# An antibody Fv against a cyanobacterial MgtE domain protein

An aspartate lies among a proline and two leucines on the helical surface of the target, a magnesium transporter MgtE intracellular domain-containing protein from Cyanophyceae. All structures here were computed, and each mutation's effect was deduced from how a predictive model rated the interface, without measurement.

Target sequence: MSPYEENILTFVYILQTQPELLTAQDRTDVLELLATLPDDVEEISNAIALWYETRPQILDAILNMPIEDLDSLRAAGGRSTPITGAESKEMIENSVTQSRDSKKSDSSSSSTKKE

Starting Fv: VH: DVQLQESGPSLVKPSQTLSLTCSVTGDSITRFHESWIRKFPGNRLEYMGYVWADGSSSYNPSLKSRISITRDTSKNQYYLDLNSVTTEDTATYYCANPLTDYWGQGTLVTVSA VL: DIVLTQSPATLSVTPGNSVSLSCRASQSLYYGRHWYQQKSHESPRLLIKFISLLFSGIPSRFSGSGSGTDFTLSINSVETEDFGMYFCQQSRRYHPTFGGGTKLEIK

A model of the two together, with the target as the first chain:
């Protein structure tokens, strides 16, 4: 799994497990950012990093992610086809639009947790 | 424009506590996280620890038993306390947010009998 | 802790030539790989963050790359203001650690 893939998966994980770190404006900003990006994993990864590094609580969550949780993300990515730029955007978009309190039946994302 | 400046003593005796202040101007530290980094003689750099955006701290495990990093949001300052210093703690101390390229000027602290 | 080994320890170069500085980790690294420059009597300066992202105001003759356990800072056509110390850093996994530095000096 490339470092760019790992960064995207980590961001998705934080969005899913700690949605309270994002304001409504943050959610809108992320969606608008994604709409400006090409379907390229490296460009998407770099753009989301530039976006979250100015948001200290989100950056802190990214930097503090336990190695065991990241190894789980890595195992899923390392056993499957690398994510595409389009899949990366879809994963982020789905995570941003979902409530952490929602009782959605978790079936719609390309994430291994959501398949 | 964010500026950081370290202050504190330049000479500390062995077994004492080294105490430094980082003064921040240009932004509120409630929107900022900060680290303490030191440079030893011989150009080795070491991360000492962080103060996170929520005010909690994380420390280099090698220092955890003797380090404290705190902040005072009303004064817009961060503080480093390093207990029980030895001559091995002689270094230039920086307060910094390295990923946004904000560094203090650095302050040399010599630990000597 | 992840140990970062920088090589060479000292690199002598004639201005106008290109160089590459190497950083090797004791374990596989992730996205948080950064490069800093430090000149005598100055604070460190961020050059590159996240492997290849050039920080604002840094000349385009600097570039970064990396994979696996290795990452590299390249300077195309070294200028006289580039001489000084260069440090690599990892920050995403484990406690952040720095490499031992590479001194870039005039040949």
């Amino acid at each position: 799994m490339s470092p760019y893939e790992e960064n995207i998966l980590t961001f998705v994980y934080i969005l899913q497990t700690q949605p309270e770190l994002l304001t409504a404006q943050d959610r809108t900003d992320v969606l608008e950012l994604l709409a400006t990006l090409p379907d390229d994993v490296e460009e998407i990864s770099n753009a989301i990093a530039l976006w979250y590094e100015t948001r200290p609580q989100i950056l802190d969550a990214i930097l503090n992610m336990p190695i065991e949780d990241l190894d789980s993300l890595r195992a899923a990515g390392g056993r499957s086809t690398p994510i595409t730029g389009a899949e990366s955007k879809e994963m982020i978009e789905n995570s941003v639009t979902q409530s952490r309190d929602s009782k959605k039946s978790d079936s719609s994302s390309s994430s291994t947790k959501k398949e | 424009d964010v500026q950081l400046q370290e202050s504190g003593p330049s000479l500390v005796k062995p077994s004492q506590t080294l105490s430094l202040t980082c003064s921040v101007t240009g932004d509120s530290i409630t929107r900022f996280h900060e680290s303490w980094i030191r440079k030893f003689p011989g150009n080795r750099l070491e991360y000492m620890g962080y103060v996170w955006a929520d005010g909690s701290s994380s420390y280099n495990p090698s220092l955890k038993s003797r380090i404290s990093i705190t902040r005072d949001t009303s004064k817009n300052q961060y503080y480093l306390d390093l207990n029980s210093v030895t001559t091995e703690d002689t270094a230039t101390y920086y307060c910094a947010n390295p990923l946004t390229d904000y560094w203090g000027q650095g302050t040399l602290v010599t630990v000597s009998a | 802790d992840i140990v970062l080994t920088q090589s060479p320890a000292t690199l002598s170069v004639t201005p106008g030539n290109s160089v590459s500085l190497s950083c090797r980790a004791s374990q596989s690294l992730y996205y948080g790989r950064h490069w800093y420059q430090q000149k005598s009597h100055e604070s460190p300066r961020l050059l590159i963050k996240f492997i290849s992202l050039l920080f604002s105001g840094i000349p385009s003759r600097f570039s970064g790359s990396g994979s696996g356990t290795d990452f590299t800072l390249s300077i195309n056509s070294v200028e006289t203001e580039d001489f000084g110390m260069y440090f690599c850093q990892q920050s995403r996994r484990y406690h952040p650690t720095f490499g031992g530095g590479t001194k870039l000096e005039i040949k």

Numbering runs sequentially along each chain, and residues labelled heavy or light belong to the antibody. The heavy chain initially covered the target's Pro56 to Asn64, including that aspartate, Asp60, while the light chain reached from Pro3 to Arg74. Each variant was compared with its parent, the best design up to then.

## Heavy CDR2 and light CDR3

Our model estimated that heavy Ala53Phe left binding about the same, so it was not kept. Like alanine, phenylalanine rested on target Pro56 and hydrogen-bonded to Asp60 through its backbone. The ring also reached Gln57, but light Arg92 lost its bond to target Thr10.

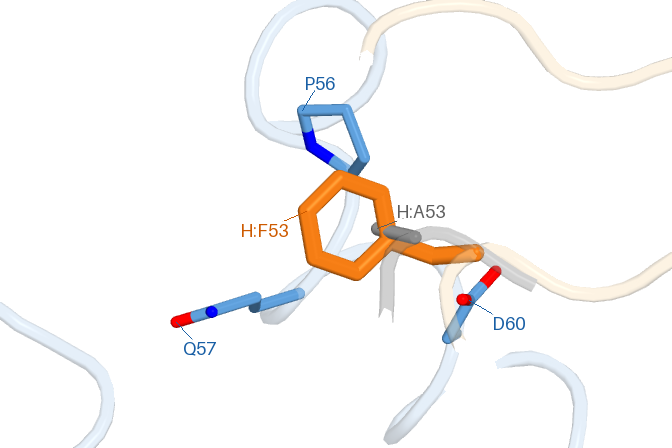
Heavy Ala53Phe beside target Pro56, Gln57 and Asp60, with the old side chain gray, the new one orange and the target blue. In every panel, a dashed line is a polar contact in that particular model; some don't hold up in repeat predictions, and the text doesn't count them.

For light Tyr94Asn, binding was predicted to improve, and this variant became the parent. Tyrosine had leaned on target Ile67, whereas asparagine found no steady partner. The smaller residue may have let others settle: light Arg92 traded target Thr10 for Ile67, light Arg93 reached Asn64, and heavy His33 hydrogen-bonded to Asp60.

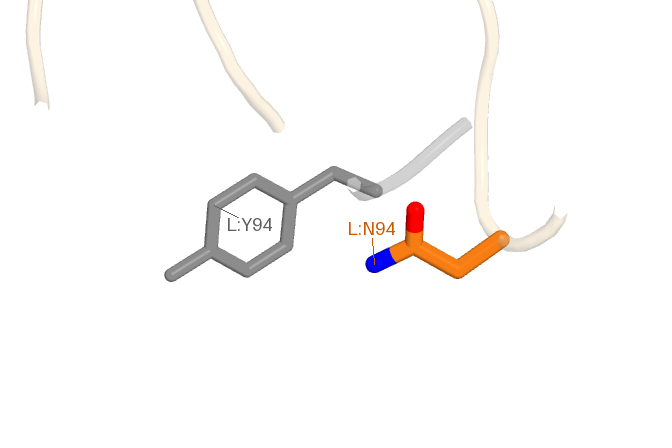
Light Tyr94Asn, with the old binder laid onto the new pose and no target residue close enough to draw.

As a result of heavy Ser58Tyr, predicted affinity fell sharply. Neither side chain steadily touched the target, so the effect was probably indirect. The pose shifted, separating heavy His33 from target Leu59 and light Ser52 from Glu42.

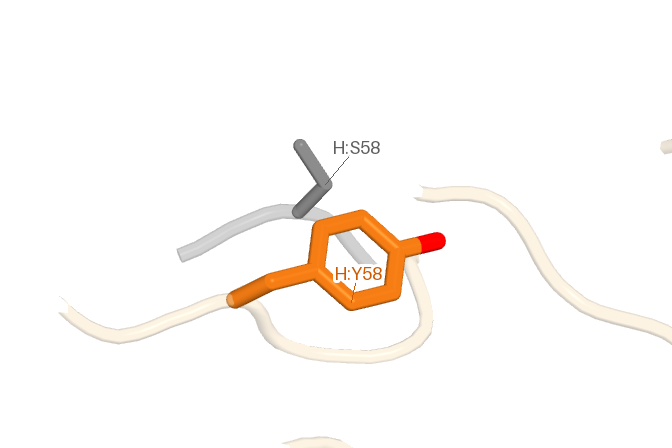
Heavy Ser58Tyr, with no target residue close enough to draw.

## Light CDR1 and the heavy loops

Introduced into the parent, light Tyr31Ile produced a loss in predicted binding. Tyrosine had lain against target Tyr4, Asn7 and Ala49 and hydrogen-bonded to Asn46 and the Ser45 backbone. Isoleucine, shorter and without a hydroxyl, retained only Asn7, and in this setting nothing appeared to compensate.

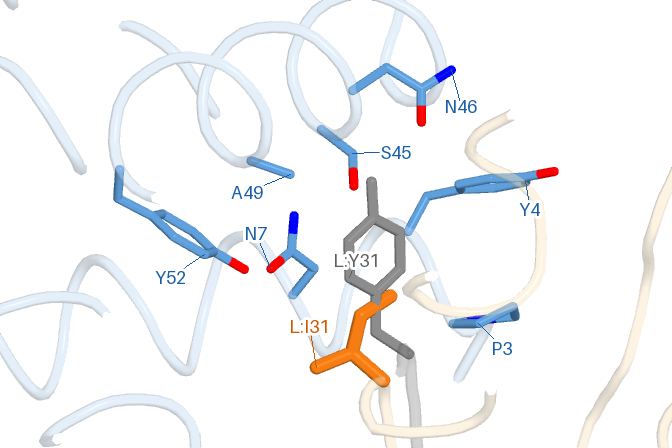
Light Tyr31Ile among target Pro3, Tyr4, Asn7, Ser45, Asn46, Ala49 and Tyr52.

The model estimated that heavy Trp52Asn scarcely changed binding, and the parent stayed. Tryptophan had covered target Asp60 and Leu63; asparagine gave up Leu63 but hydrogen-bonded to Asn64, as did heavy Tyr50. Light Ser52 lost its bonds to target Tyr4 and Glu42, so gains and losses may have cancelled.

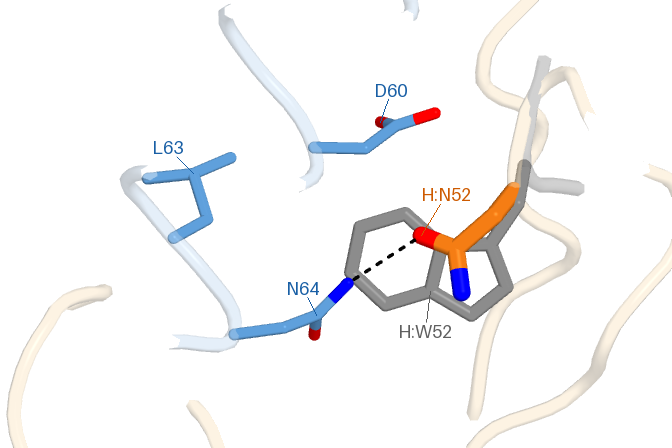
Heavy Trp52Asn beside target Asp60, Leu63 and Asn64.

With heavy Ser58Tyr, light Tyr30Ala and light Tyr31Ile together, binding was predicted to suffer. Light Ala30 touched target Glu6 in place of Leu70 and Arg74, light Ile31 lacked the tyrosine's hydrogen bonds, and heavy Tyr58 again had no steady contact. The alanine's share could not be separated from that of two mutations already unfavorable alone.

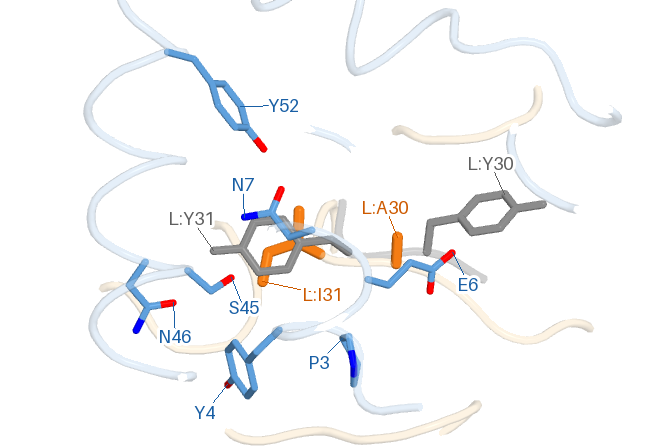
Light Tyr31Ile and Tyr30Ala near target Pro3, Tyr4, Glu6, Asn7, Ser45, Asn46 and Tyr52.

As a result of heavy His33Ile, heavy Ala53Thr and light Tyr31Ile, computed affinity declined. Heavy Thr53 still engaged target Pro56 and Asp60, but heavy Ile33 only grazed Asp60, losing histidine's hydrogen bond and its contact with Pro56 and Leu59. Light Ile31 again held only target Asn7, so either isoleucine could have contributed.

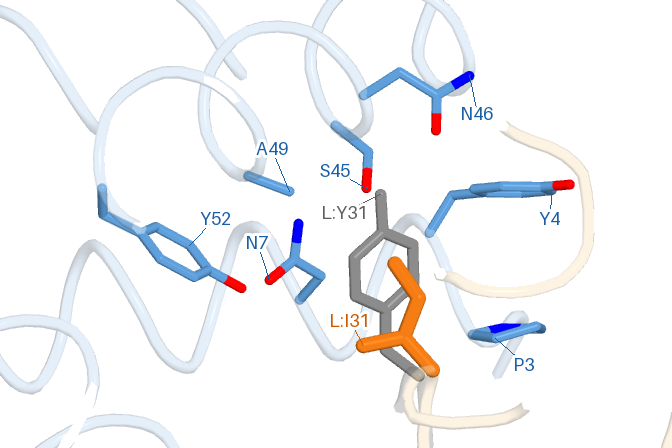
Light Tyr31Ile in this variant, near target Tyr4, Asn7, Ser45, Asn46 and Ala49.

## Polar side chains around the site

Placed in the parent, light Arg33Ile weakened modelled binding. Arginine had only brushed target Pro3, and isoleucine made no steady contact. Light Arg93 moved from target Asn64 to Ile67, but the contacts did not clearly explain the loss.

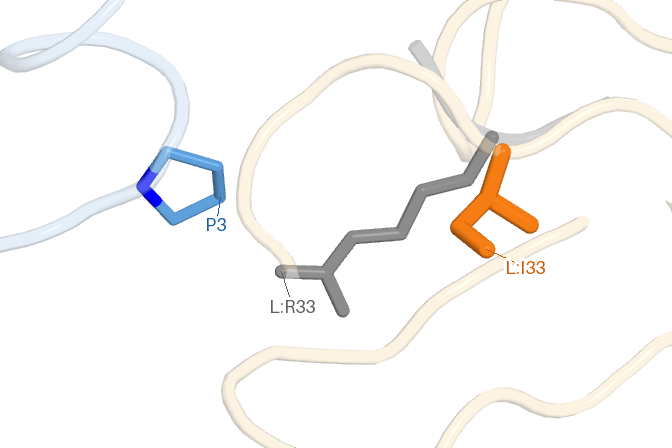
Light Arg33Ile near target Pro3.

Our model estimated that light Ser52Asn diminished binding. Asparagine kept serine's hydrogen bonds to target Tyr4 and Glu42 and added another to Asn46, so the contacts offered no reason. An extra bond need not help, since polar groups must shed water to form it.

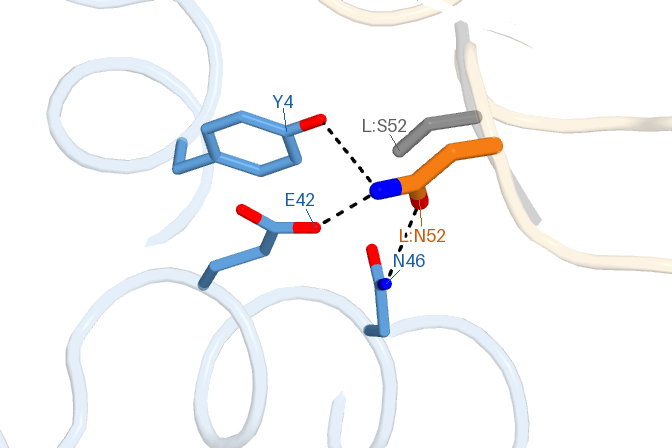
Light Ser52Asn beside target Tyr4, Glu42 and Asn46.

In the case of heavy His33Gln, binding was predicted to worsen. Histidine had fitted against target Pro56 and Leu59 while bonding to Asp60, whereas glutamine merely skimmed Leu59. Together with the isoleucine variant, this suggested that the patch suited a flat ring that could both pack and donate a hydrogen bond.

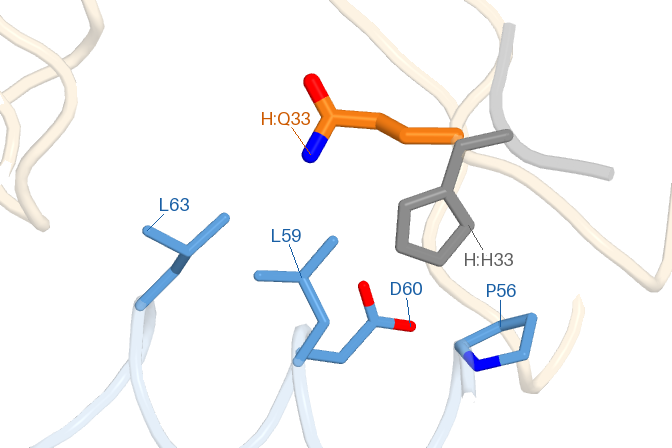
Heavy His33Gln among target Pro56, Leu59, Asp60 and Leu63.

## Loops across both chains

As a result of light Arg33Asn, Arg92Trp and Arg93Leu, predicted affinity dropped steeply, and the model could not place the antibody reliably. In the parent, light Arg92 had touched target Ile67, and light Arg93 had lain along Leu63 and Asn64. Removing so much positive charge against an acidic target may have mattered, though no mutation could be singled out.

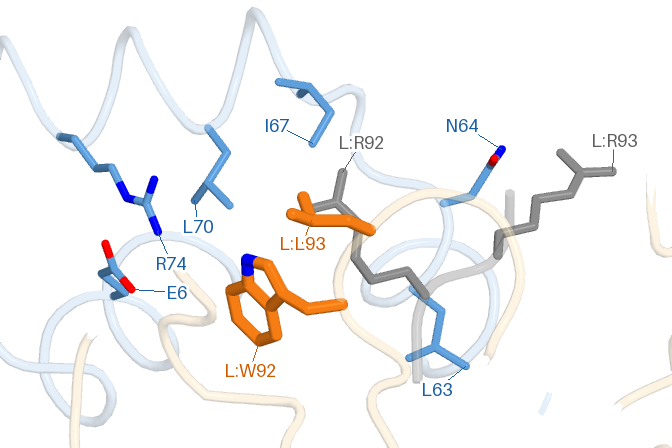
Light Arg93Leu and Arg92Trp laid onto the earlier design's pose, near target Glu6, Leu63, Asn64, Ile67, Leu70 and Arg74.

Introduced together, heavy Trp52Asn, light Tyr31Ile and light Leu53Glu produced a large predicted loss in binding and left the pose uncertain. Light Leu53 had rested on target Asn46 and Leu50. A carboxylate might sit poorly beside that leucine and the nearby glutamates, but it was never tested alone.

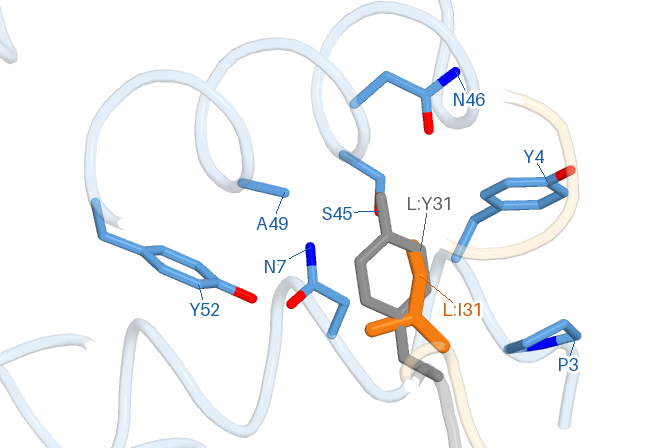
Light Tyr31Ile, shown with target Tyr4, Asn7, Ser45, Asn46 and Ala49.

The model estimated that heavy Trp52Asn, heavy Leu99Pro and light Tyr31Ile boosted binding, and all three were carried forward. Heavy Asn52 only grazed target Asp60, and heavy Pro99, like leucine, only grazed Glu53. Light Ile31 now nestled against target Pro3, Tyr4 and Asn7, while light Lys49 and Phe50 gained contact with Leu50, and Phe50 with Asn46 too.

Alone, the asparagine had been neutral and the isoleucine unfavorable. Proline may have stiffened heavy CDR3 and altered how the chains were seated, but it was not isolated, so the gain belonged to the combination.

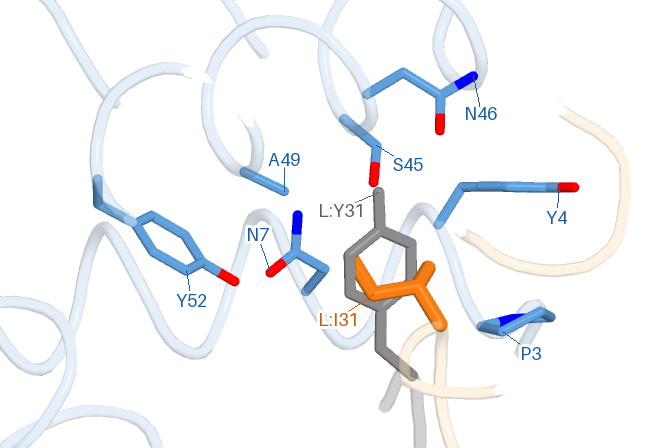
Light Tyr31Ile in this combination, near target Pro3, Tyr4, Asn7 and Asn46.

## The light CDR1 and CDR2 surfaces

With light Tyr30Ile, Ile31Trp and Leu53Gln, binding was predicted to suffer badly, and no dependable pose emerged. The old side chains had touched target Pro3, Tyr4, Glu6, Asn7 and Asn46. Tryptophan may have been too bulky, though any of these mutations could have been responsible.

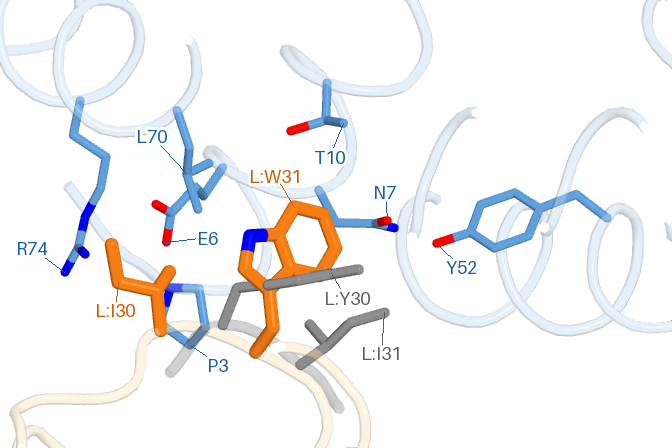
Light Ile31Trp and Tyr30Ile laid onto the earlier design's pose, near target Pro3, Glu6, Asn7, Thr10 and Tyr52.

As a result of light Ile31Phe, predicted affinity was essentially neither gained nor lost, and isoleucine remained. The ring kept target Pro3, Tyr4 and Asn7 and extended to Ser45 and Ala49. Light Arg93 lost its hydrogen bond to the target's Met65 backbone, perhaps offsetting the wider contact.

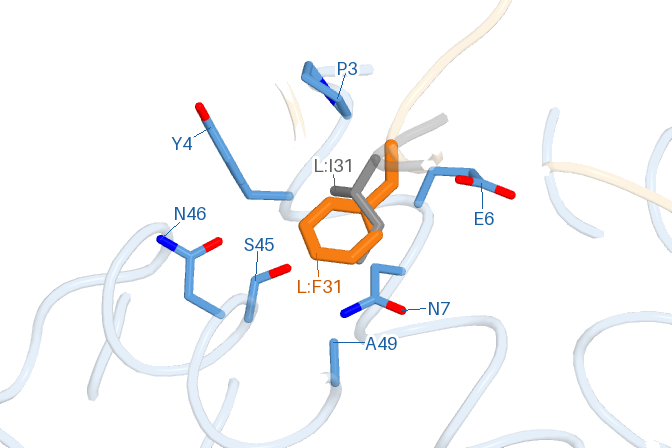
Light Ile31Phe among target Pro3, Tyr4, Glu6, Asn7, Ser45, Asn46 and Ala49.

Introduced into the parent, light Tyr30Ala produced a predicted gain in binding and was retained. Alanine kept the contact with target Glu6 but released Pro3, and light Asn94 gained a hydrogen bond to Asn64. Removing the ring may have helped light CDR3 settle in this parent; the same mutation had earlier been part of an unfavorable combination.

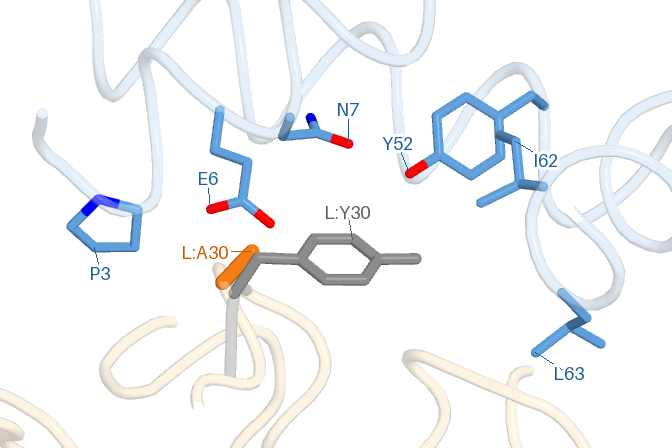
Light Tyr30Ala near target Pro3, Glu6, Asn7, Tyr52, Ile62 and Leu63.

Our model estimated that heavy Ala53Thr, heavy Pro98Leu and light Leu53Ile greatly diminished binding. Heavy Thr53 stayed on target Pro56, light Ile53 added Leu50 to Asn46, and heavy position 98 had no steady contact either way. However, heavy His33 left target Leu59, light Lys49 left Leu50, and light Phe50 left Asn46. Losing the proline may have reshaped heavy CDR3, although this was not tested separately.

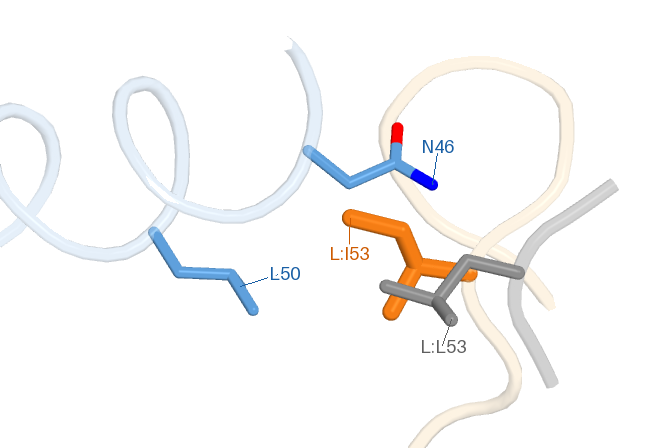
Light Leu53Ile beside target Asn46 and Leu50.

## What the target asks of a binder

The best design carried heavy Trp52Asn and Leu99Pro with light Tyr30Ala, Tyr31Ile and Tyr94Asn. It was predicted to bind far better than the start, with a confidently modelled interface.

Final Fv: VH: DVQLQESGPSLVKPSQTLSLTCSVTGDSITRFHESWIRKFPGNRLEYMGYVNADGSSSYNPSLKSRISITRDTSKNQYYLDLNSVTTEDTATYYCANPPTDYWGQGTLVTVSA VL: DIVLTQSPATLSVTPGNSVSLSCRASQSLAIGRHWYQQKSHESPRLLIKFISLLFSGIPSRFSGSGSGTDFTLSINSVETEDFGMYFCQQSRRNHPTFGGGTKLEIK

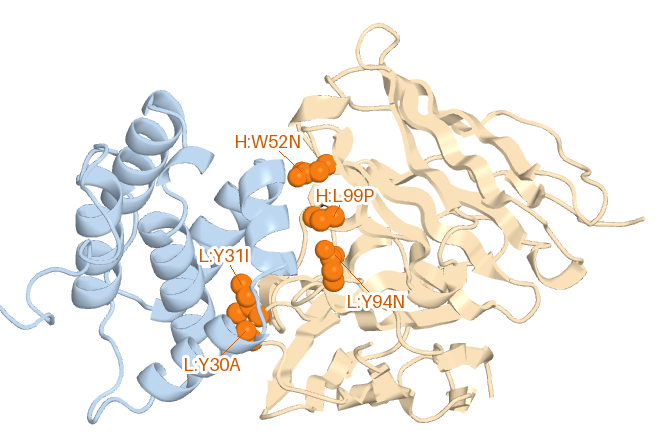
The final complex, with the target pale blue, the binder pale orange and side chains that differ from the start as orange spheres.

The predictions favored histidine at heavy 33 against target Pro56, Leu59 and Asp60, with heavy Tyr50 and Asn52 supplying hydrogen bonds to that aspartate. Along target Asn46 to Glu53, they favored nonpolar contact from light Phe50 and Leu53 and a salt bridge from light Lys49 to Glu53, with a small serine at light 52 bonding to Glu42.

Near target Pro3 to Asn7, the final setting suited alanine at light 30 and isoleucine or phenylalanine at light 31. In light CDR3, Arg92 paired with target Glu6 and Thr10 despite the like charge of nearby Arg74, Arg93 bonded to the Met65 backbone, and a compact Asn94 engaged Leu63 and Asn64.

The predictions disfavored replacing heavy His33 or light Arg33 and enlarging heavy Ser58 or light Ser52. Combinations that removed the light CDR3 arginines, heavy Pro98 or light Leu53 also fared poorly. Extra contacts alone did not assure a predicted gain, and a mutation's value depended on the others around it.